# Minibinder design review: a VapC family toxin

The target was the type II toxin-antitoxin system VapC family toxin from a Candidatus Diapherotrites archaeon.

Target sequence: MGEKLDYVIDTSAWVEYLLGTSRGGKVKHLLETPGNRFFTMDCCVAEVYAWAKRQGADFGELLRAIKSDSSIIQADLNDWIEAADLRDELRKGGGKTSLMDAVQVIMTRRLGARNLSADYDFKQVKKAKLI

Starting binder sequence: SRVLKELKKLKKAPFVTPFLLRFTLLILAKTAKKPISKEELKVIEKIRKKNKISKKKLQDIIDDFDKKRKESQ

Predicted complex (target, then binder):
Amino acid sequence: MGEKLDYVIDTSAWVEYLLGTSRGGKVKHLLETPGNRFFTMDCCVAEVYAWAKRQGADFGELLRAIKSDSSIIQADLNDWIEAADLRDELRKGGGKTSLMDAVQVIMTRRLGARNLSADYDFKQVKKAKLI
Amino acid sequence: SRVLKELKKLKKAPFVTPFLLRFTLLILAKTAKKPISKEELKVIEKIRKKNKISKKKLQDIIDDFDKKRKESQ
């Protein structure tokens, strides 16, 4: 069996993929590569919904694609508490990290996964600064 | 036409998901006065085939365009 990698796809990565941008092409390539597993947090699904609604776009087809290509996961209470601590630490560095960004980092760590994000450079810097 | 111009631009995108095609057409439907022309359908079909979008899904998208166009008038 070849090496398998786990990815947590965040809102920004989904949007780039859905819009067919060059950066979204990286997401498309990974989705089409056999052996990888993909996860999407329920809070990211909600953010994509809000984005689609603001654009006047059809969420039904979008939700079907997310469910087809990834497993939807949820943070538990302890994950959210850890995320709150992490957010505070990240904000000491002057950033504007949201609680939702922080919980995605916590879940990525819990799963032993990689974060797949269109803000990859900034998210990696924030994660490297914390890890 | 504006529809044709945007479809040719979309054809040049790195790739096109069914969502992107629907989204583009629904935006255009808000101001479209006419159904999709034969010339426009030729471009859409090229996009569909290149991106492996099913004919059924395309028909659903076109129906949504027509519905939205009529609602905007």

All structures and binding outcomes here came from computational prediction rather than measurement.

## 1. F15L+T17I+L20F+R22S

Binder F15 lay against target Y17, G20, G24, G25 and K28, while binder T17 touched target Y17 and hydrogen-bonded to the L18 backbone. Binder L20 met target L19, and binder R22 formed a salt bridge with target E61. This set was predicted to underperform the starting design by a wide margin. No reliable binding pose emerged, and the loss could not be assigned to any one mutation.

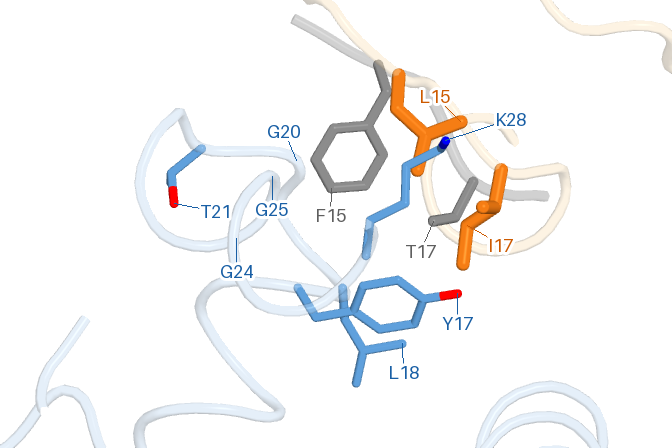
F15L and T17I near target Y17, L18 and K28, with old side chains gray, new ones orange and target residues blue. In every panel, a dashed line is a polar contact in that particular model; the text follows the consensus of the predictions, so the two can differ.

## 2. R2K+A13K

Binder R2, in helix 1, had no stable target contact, and loop residue A13 only grazed target G20. Predicted binding went up, and this variant became the parent. Binder K13 hydrogen-bonded to the target L19 backbone and rested against G20, while binder K2 stayed uninvolved. The added loop anchor probably helped, although neither mutation was tested alone.

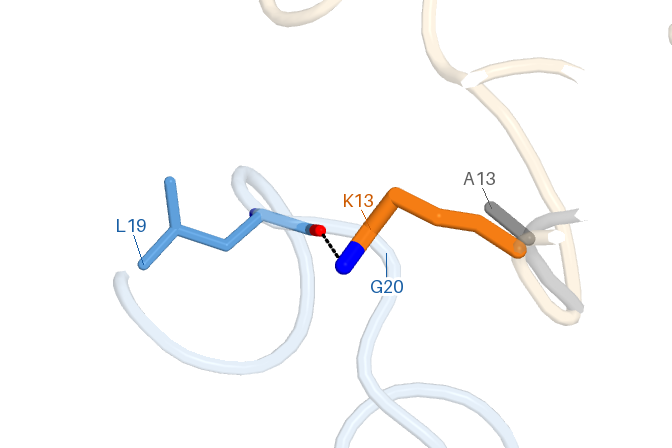
A13K beside target L19 and G20.

## 3. K5R+I44A

Neither binder K5 in helix 1 nor I44 in helix 3 touched the target consistently. The predicted consequence was greatly weakened binding. The replacements made no lasting contacts either, so the interface did not explain the result.

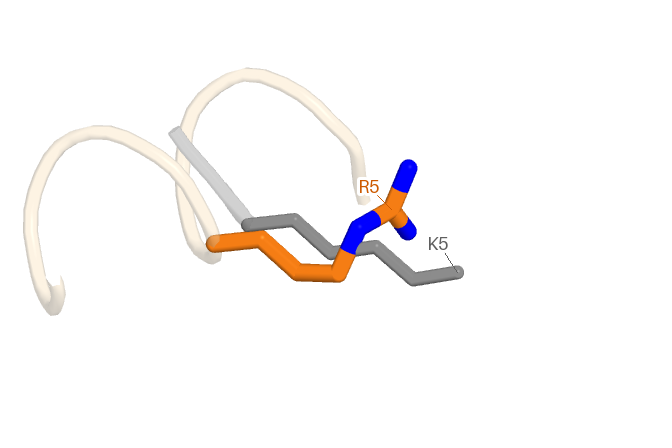
K5R, with no target residue close enough to be drawn.

## 4. T17K+F19I+R22T+I27M

Binder T17 contacted target Y17 and L18, and binder F19, in helix 2, nestled among target L18, W51, A57 and L62. Binder R22 engaged target D58 and E61, while binder I27 brushed target Q55. One would expect this variant to bind far more weakly than the parent. It could not be placed confidently, perhaps because a smaller side chain underfilled the hydrophobic patch just as the salt bridge was removed.

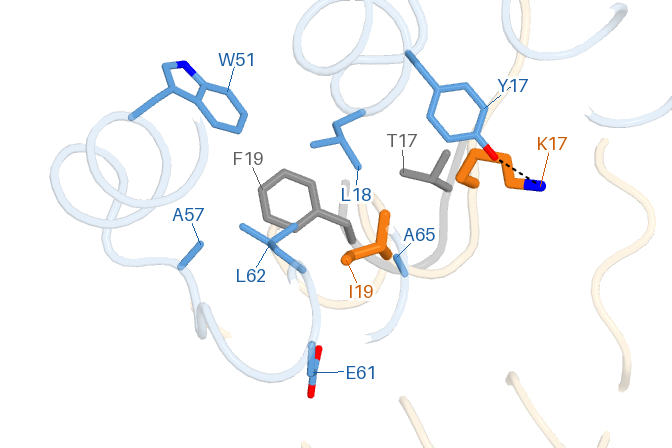
F19I and T17K among target Y17, L18, W51 and L62.

## 5. P14I+T17W

In the binder loop, P14 touched target S22, and T17 met target Y17 and the L18 backbone. With both mutations in place, the binder was predicted to hold the target much more loosely. Its position became uncertain. Losing proline may have relaxed the loop, or tryptophan may have been too bulky for the threonine's site.

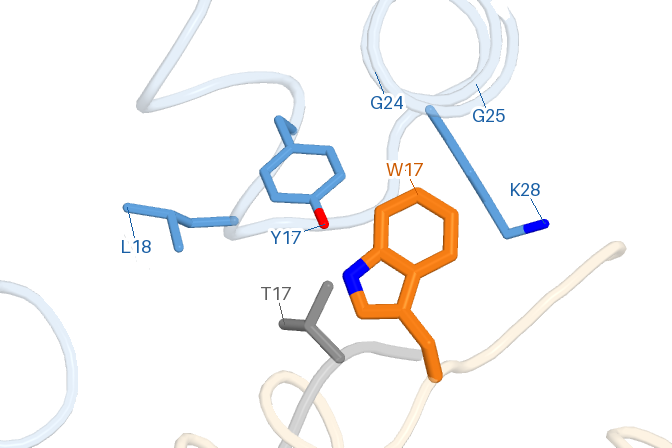
T17W near target Y17, L18 and K28.

## 6. I27F+I44A+I53M+K57E

Binder I27 grazed target Q55, binder I44 and I53 had no stable target contacts, and binder K57, in helix 4, formed a salt bridge with target E61. This set outperformed the parent in the predictions and replaced it.

Binder F27 packed against target I131, while A44, M53 and E57 of the binder made no steady contact. Binder F19 exchanged target W51 and A57 for E61, A65 and L130, and binder K13 kept its hydrogen bond but left target G20. The larger ring at position 27 plausibly extended hydrophobic packing to the target's C-terminus, though its contribution was not isolated. I44A, shared with variant 3, was evidently tolerable in this combination.

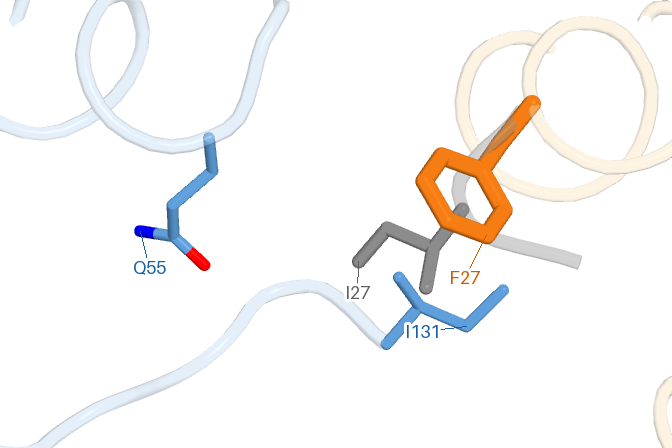
I27F with target Q55 and I131.

## 7. F15K+L26Y

Binder F15 covered target Y17, G20, G24, G25 and K28, whereas binder L26, in helix 2, scarcely reached target E61. Predicted binding went down sharply, with no dependable pose. Glycines leave backbone exposed for a flat ring to cover; lysine probably fitted that surface poorly and brought positive charge near target K28.

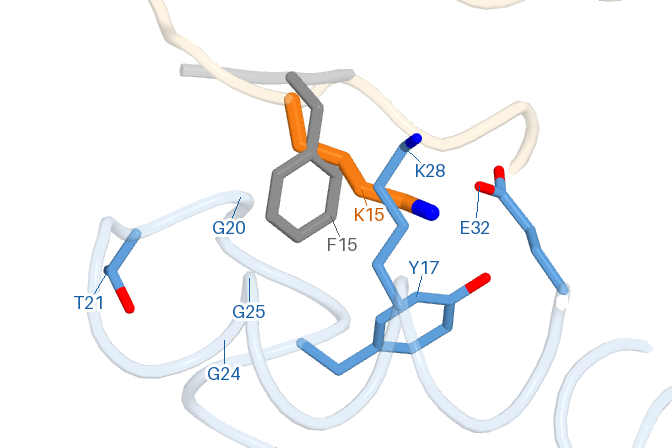
F15K, overlaid on the parent's pose, near target Y17, K28 and E32.

## 8. F15L+F23L

Binder F15 occupied the glycine-rich patch, and F23, in helix 2, spanned target Q55, G56, A57, L130 and I131. The modelled consequence was severely weakened binding. No convincing complex formed. Since leucine is also hydrophobic, ring size or flatness likely mattered at one or both sites.

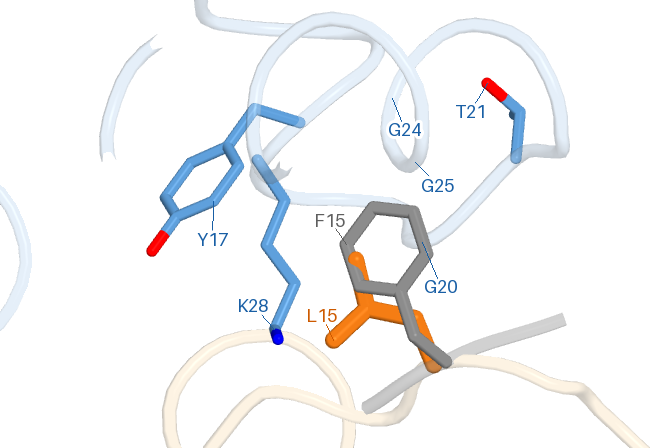
F15L against target Y17, G20, G24 and G25.

## 9. F15M+F23E+L26M+F27H

Binder F15 lay beside target Y17, binder F23 and F27 shared target I131, and binder L26 skimmed target E61. This variant would be expected to bind much less tightly than the parent. Its placement was unresolved. Replacing all three phenylalanines probably eroded packing, and burying glutamate at position 23 would have been costly.

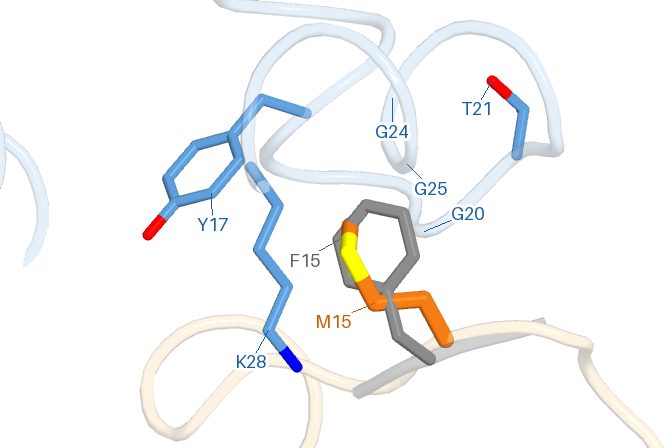
F15M near target Y17, G24, G25 and K28.

## 10. F15D+L26N

Binder F15 sat on the target's glycine-rich surface, with binder L26 at the fringe near target E61. Once these mutations were made, the modelled binder held on far more loosely. No clear pose remained. Aspartate, small and strongly hydrated, was presumably a poor substitute for a broad nonpolar ring.

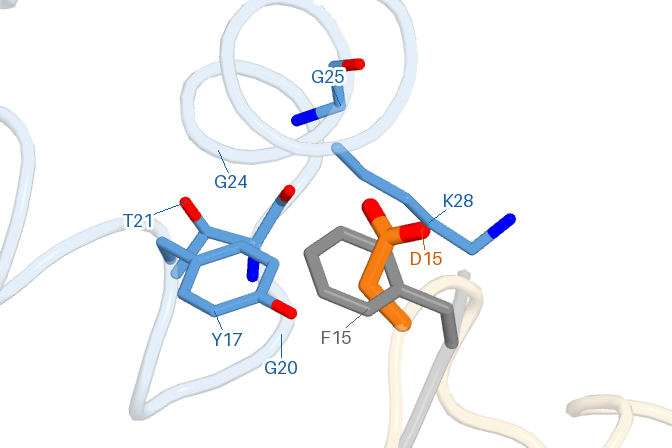
F15D, overlaid on the parent's pose, near target Y17, G24 and K28.

## 11. K13R+F19R

Binder K13 hydrogen-bonded to the target L19 backbone, and binder F19 contacted target L18, E61, L62, A65 and L130. The pair fell far short of the parent in predicted binding and gave no trustworthy pose. K13R conserved charge and hydrogen-bonding ability, making F19R the likelier cause: it put a charge into a largely hydrophobic site.

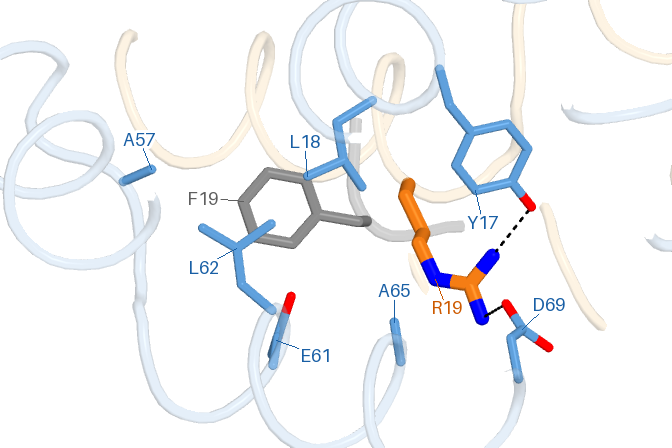
F19R among target L18, E61, L62 and A65.

## 12. E6L+T17E+R22Q+L26R

Binder E6 touched target I131, and binder T17 touched target Y17. Binder R22 leaned on target E61 near the like-charged R64, while binder L26 barely met E61. Computed binding dropped steeply, leaving no reliable contacts to inspect. A charge at position 17 may have disturbed loop packing, and any relief of repulsion by R22Q was insufficient to rescue the set.

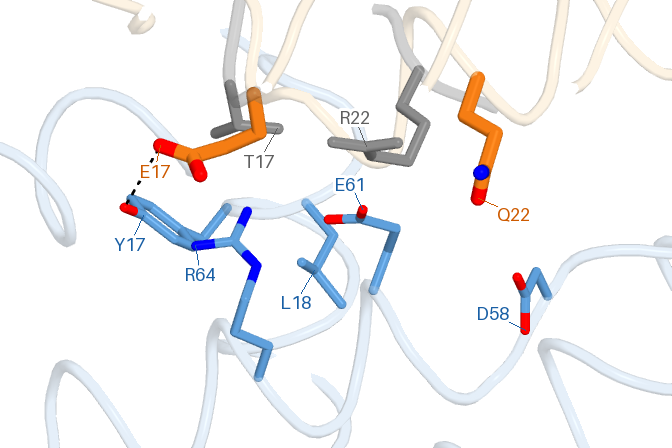
T17E and R22Q with target Y17, L18, E61 and R64.

## 13. F15Q+F19Y

Binder F15 covered the glycine-rich patch, and F19 filled the site around target L18 and L62. The predicted result was a large loss of binding, without a well-defined pose. Both mutations added polar groups, which may have lacked hydrogen-bond partners to compensate for burial.

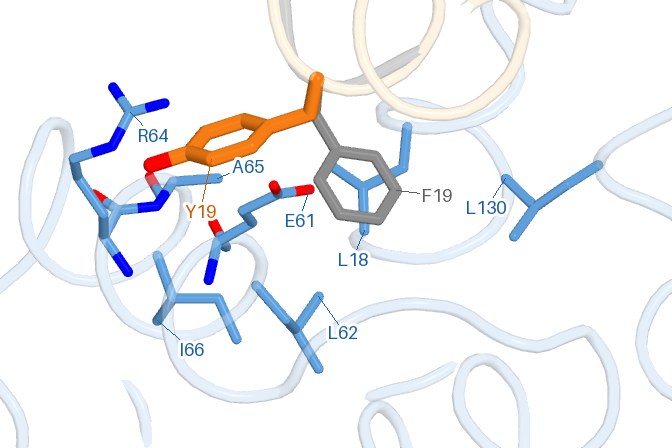
F19Y, overlaid on the parent's pose, among target L18, L62, A65 and L130.

## 14. P14L+T17I+F23R+T24F

Binder P14 and T17 touched target T21 and Y17, respectively. Binder F23 bridged the target's Q55–A57 stretch and C-terminus, where binder T24 grazed target I131. One would expect far weaker binding from this variant than from the parent. It found no settled position. Arginine in place of the bridging ring was a plausible cause, as were crowding at position 24 and a looser loop.

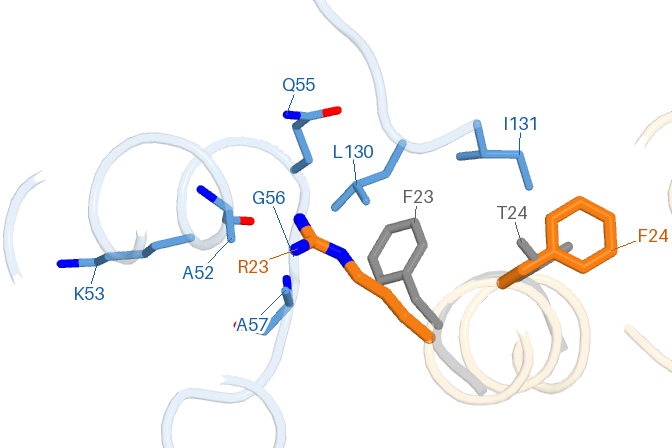
F23R and T24F, overlaid on the parent's pose, near target Q55, A57, L130 and I131.

## 15. T17V+F27Y

Binder T17 rested on target Y17, and binder F27 on target I131. With these mutations, the binder was predicted to bind about as before, and the parent was retained. Binder V17 touched target Y17 and L18, and binder Y27 kept the I131 contact. Binder F19 traded target A65 for A57, and binder R22 no longer sat close to target R64. Valine resembles threonine in shape and tyrosine keeps the ring, which likely preserved the fit.

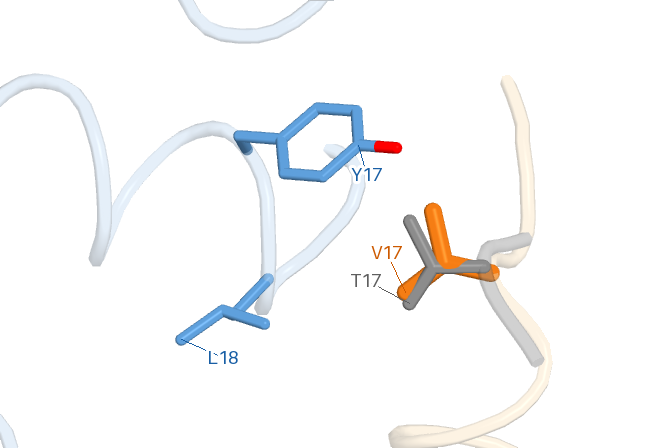
T17V beside target Y17 and L18.

## 16. R22I+F23L+F27W+L28A

Along binder helix 2, R22 contacted target E61, F23 spanned target Q55–A57, L130 and I131, and F27 and, marginally, L28 met target I131. This set greatly underperformed the parent in the predictions. No confident arrangement emerged. F23L had also appeared in variant 8, consistent with a need for that ring, although both variants carried other mutations.

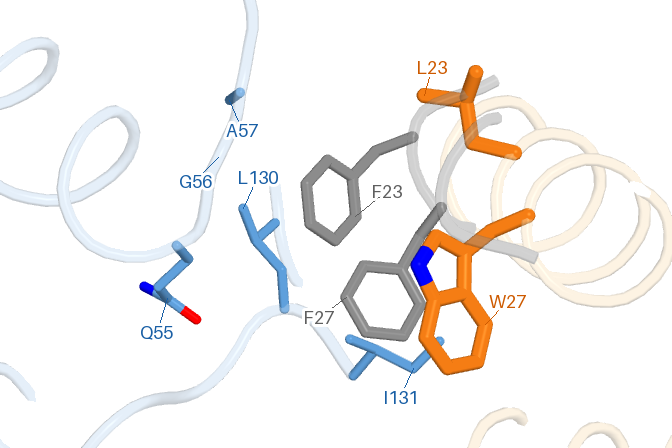
F23L and F27W, overlaid on the parent's pose, near target Q55, A57, L130 and I131.

## Final design and the target's preferences

The best design was variant 6, carrying R2K+A13K+I27F+I44A+I53M+K57E relative to the start. It had a confidently modelled interface and far better predicted binding than the starting binder.

Final sequence: SKVLKELKKLKKKPFVTPFLLRFTLLFLAKTAKKPISKEELKVAEKIRKKNKMSKKELQDIIDDFDKKRKESQ

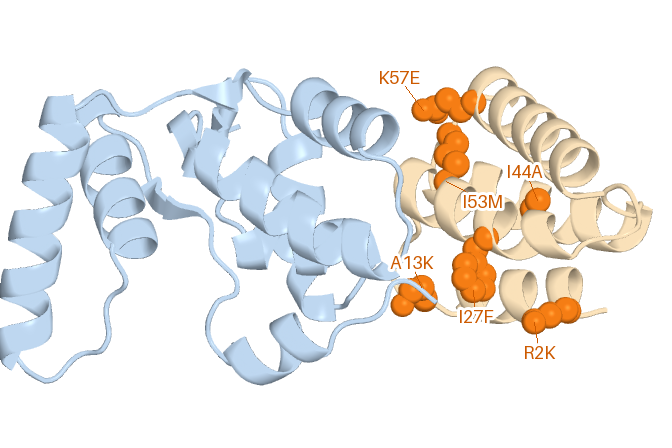
The final complex, with the target pale blue, the binder pale orange and side chains that differ from the start as orange spheres.

The predictions favored three binder phenylalanines at the heart of the interface: F15 on the glycine-rich surface beside target Y17, F19 among target L18, L62 and A65, and F23 between target Q55–A57 and the C-terminus. Every variant replacing one fared far worse, although each also carried other mutations.

Around that core, they favored lysine at binder position 13 to reach the target L19 backbone, a small branched residue (threonine or valine) at 17, and phenylalanine or tyrosine at 27 against target I131. Binder P14, L20 and R22 were changed only in unsuccessful combinations, so keeping them was the cautious choice. The predictions argued against charged, polar or aliphatic replacements for the core rings, and against bulk or charge at position 17.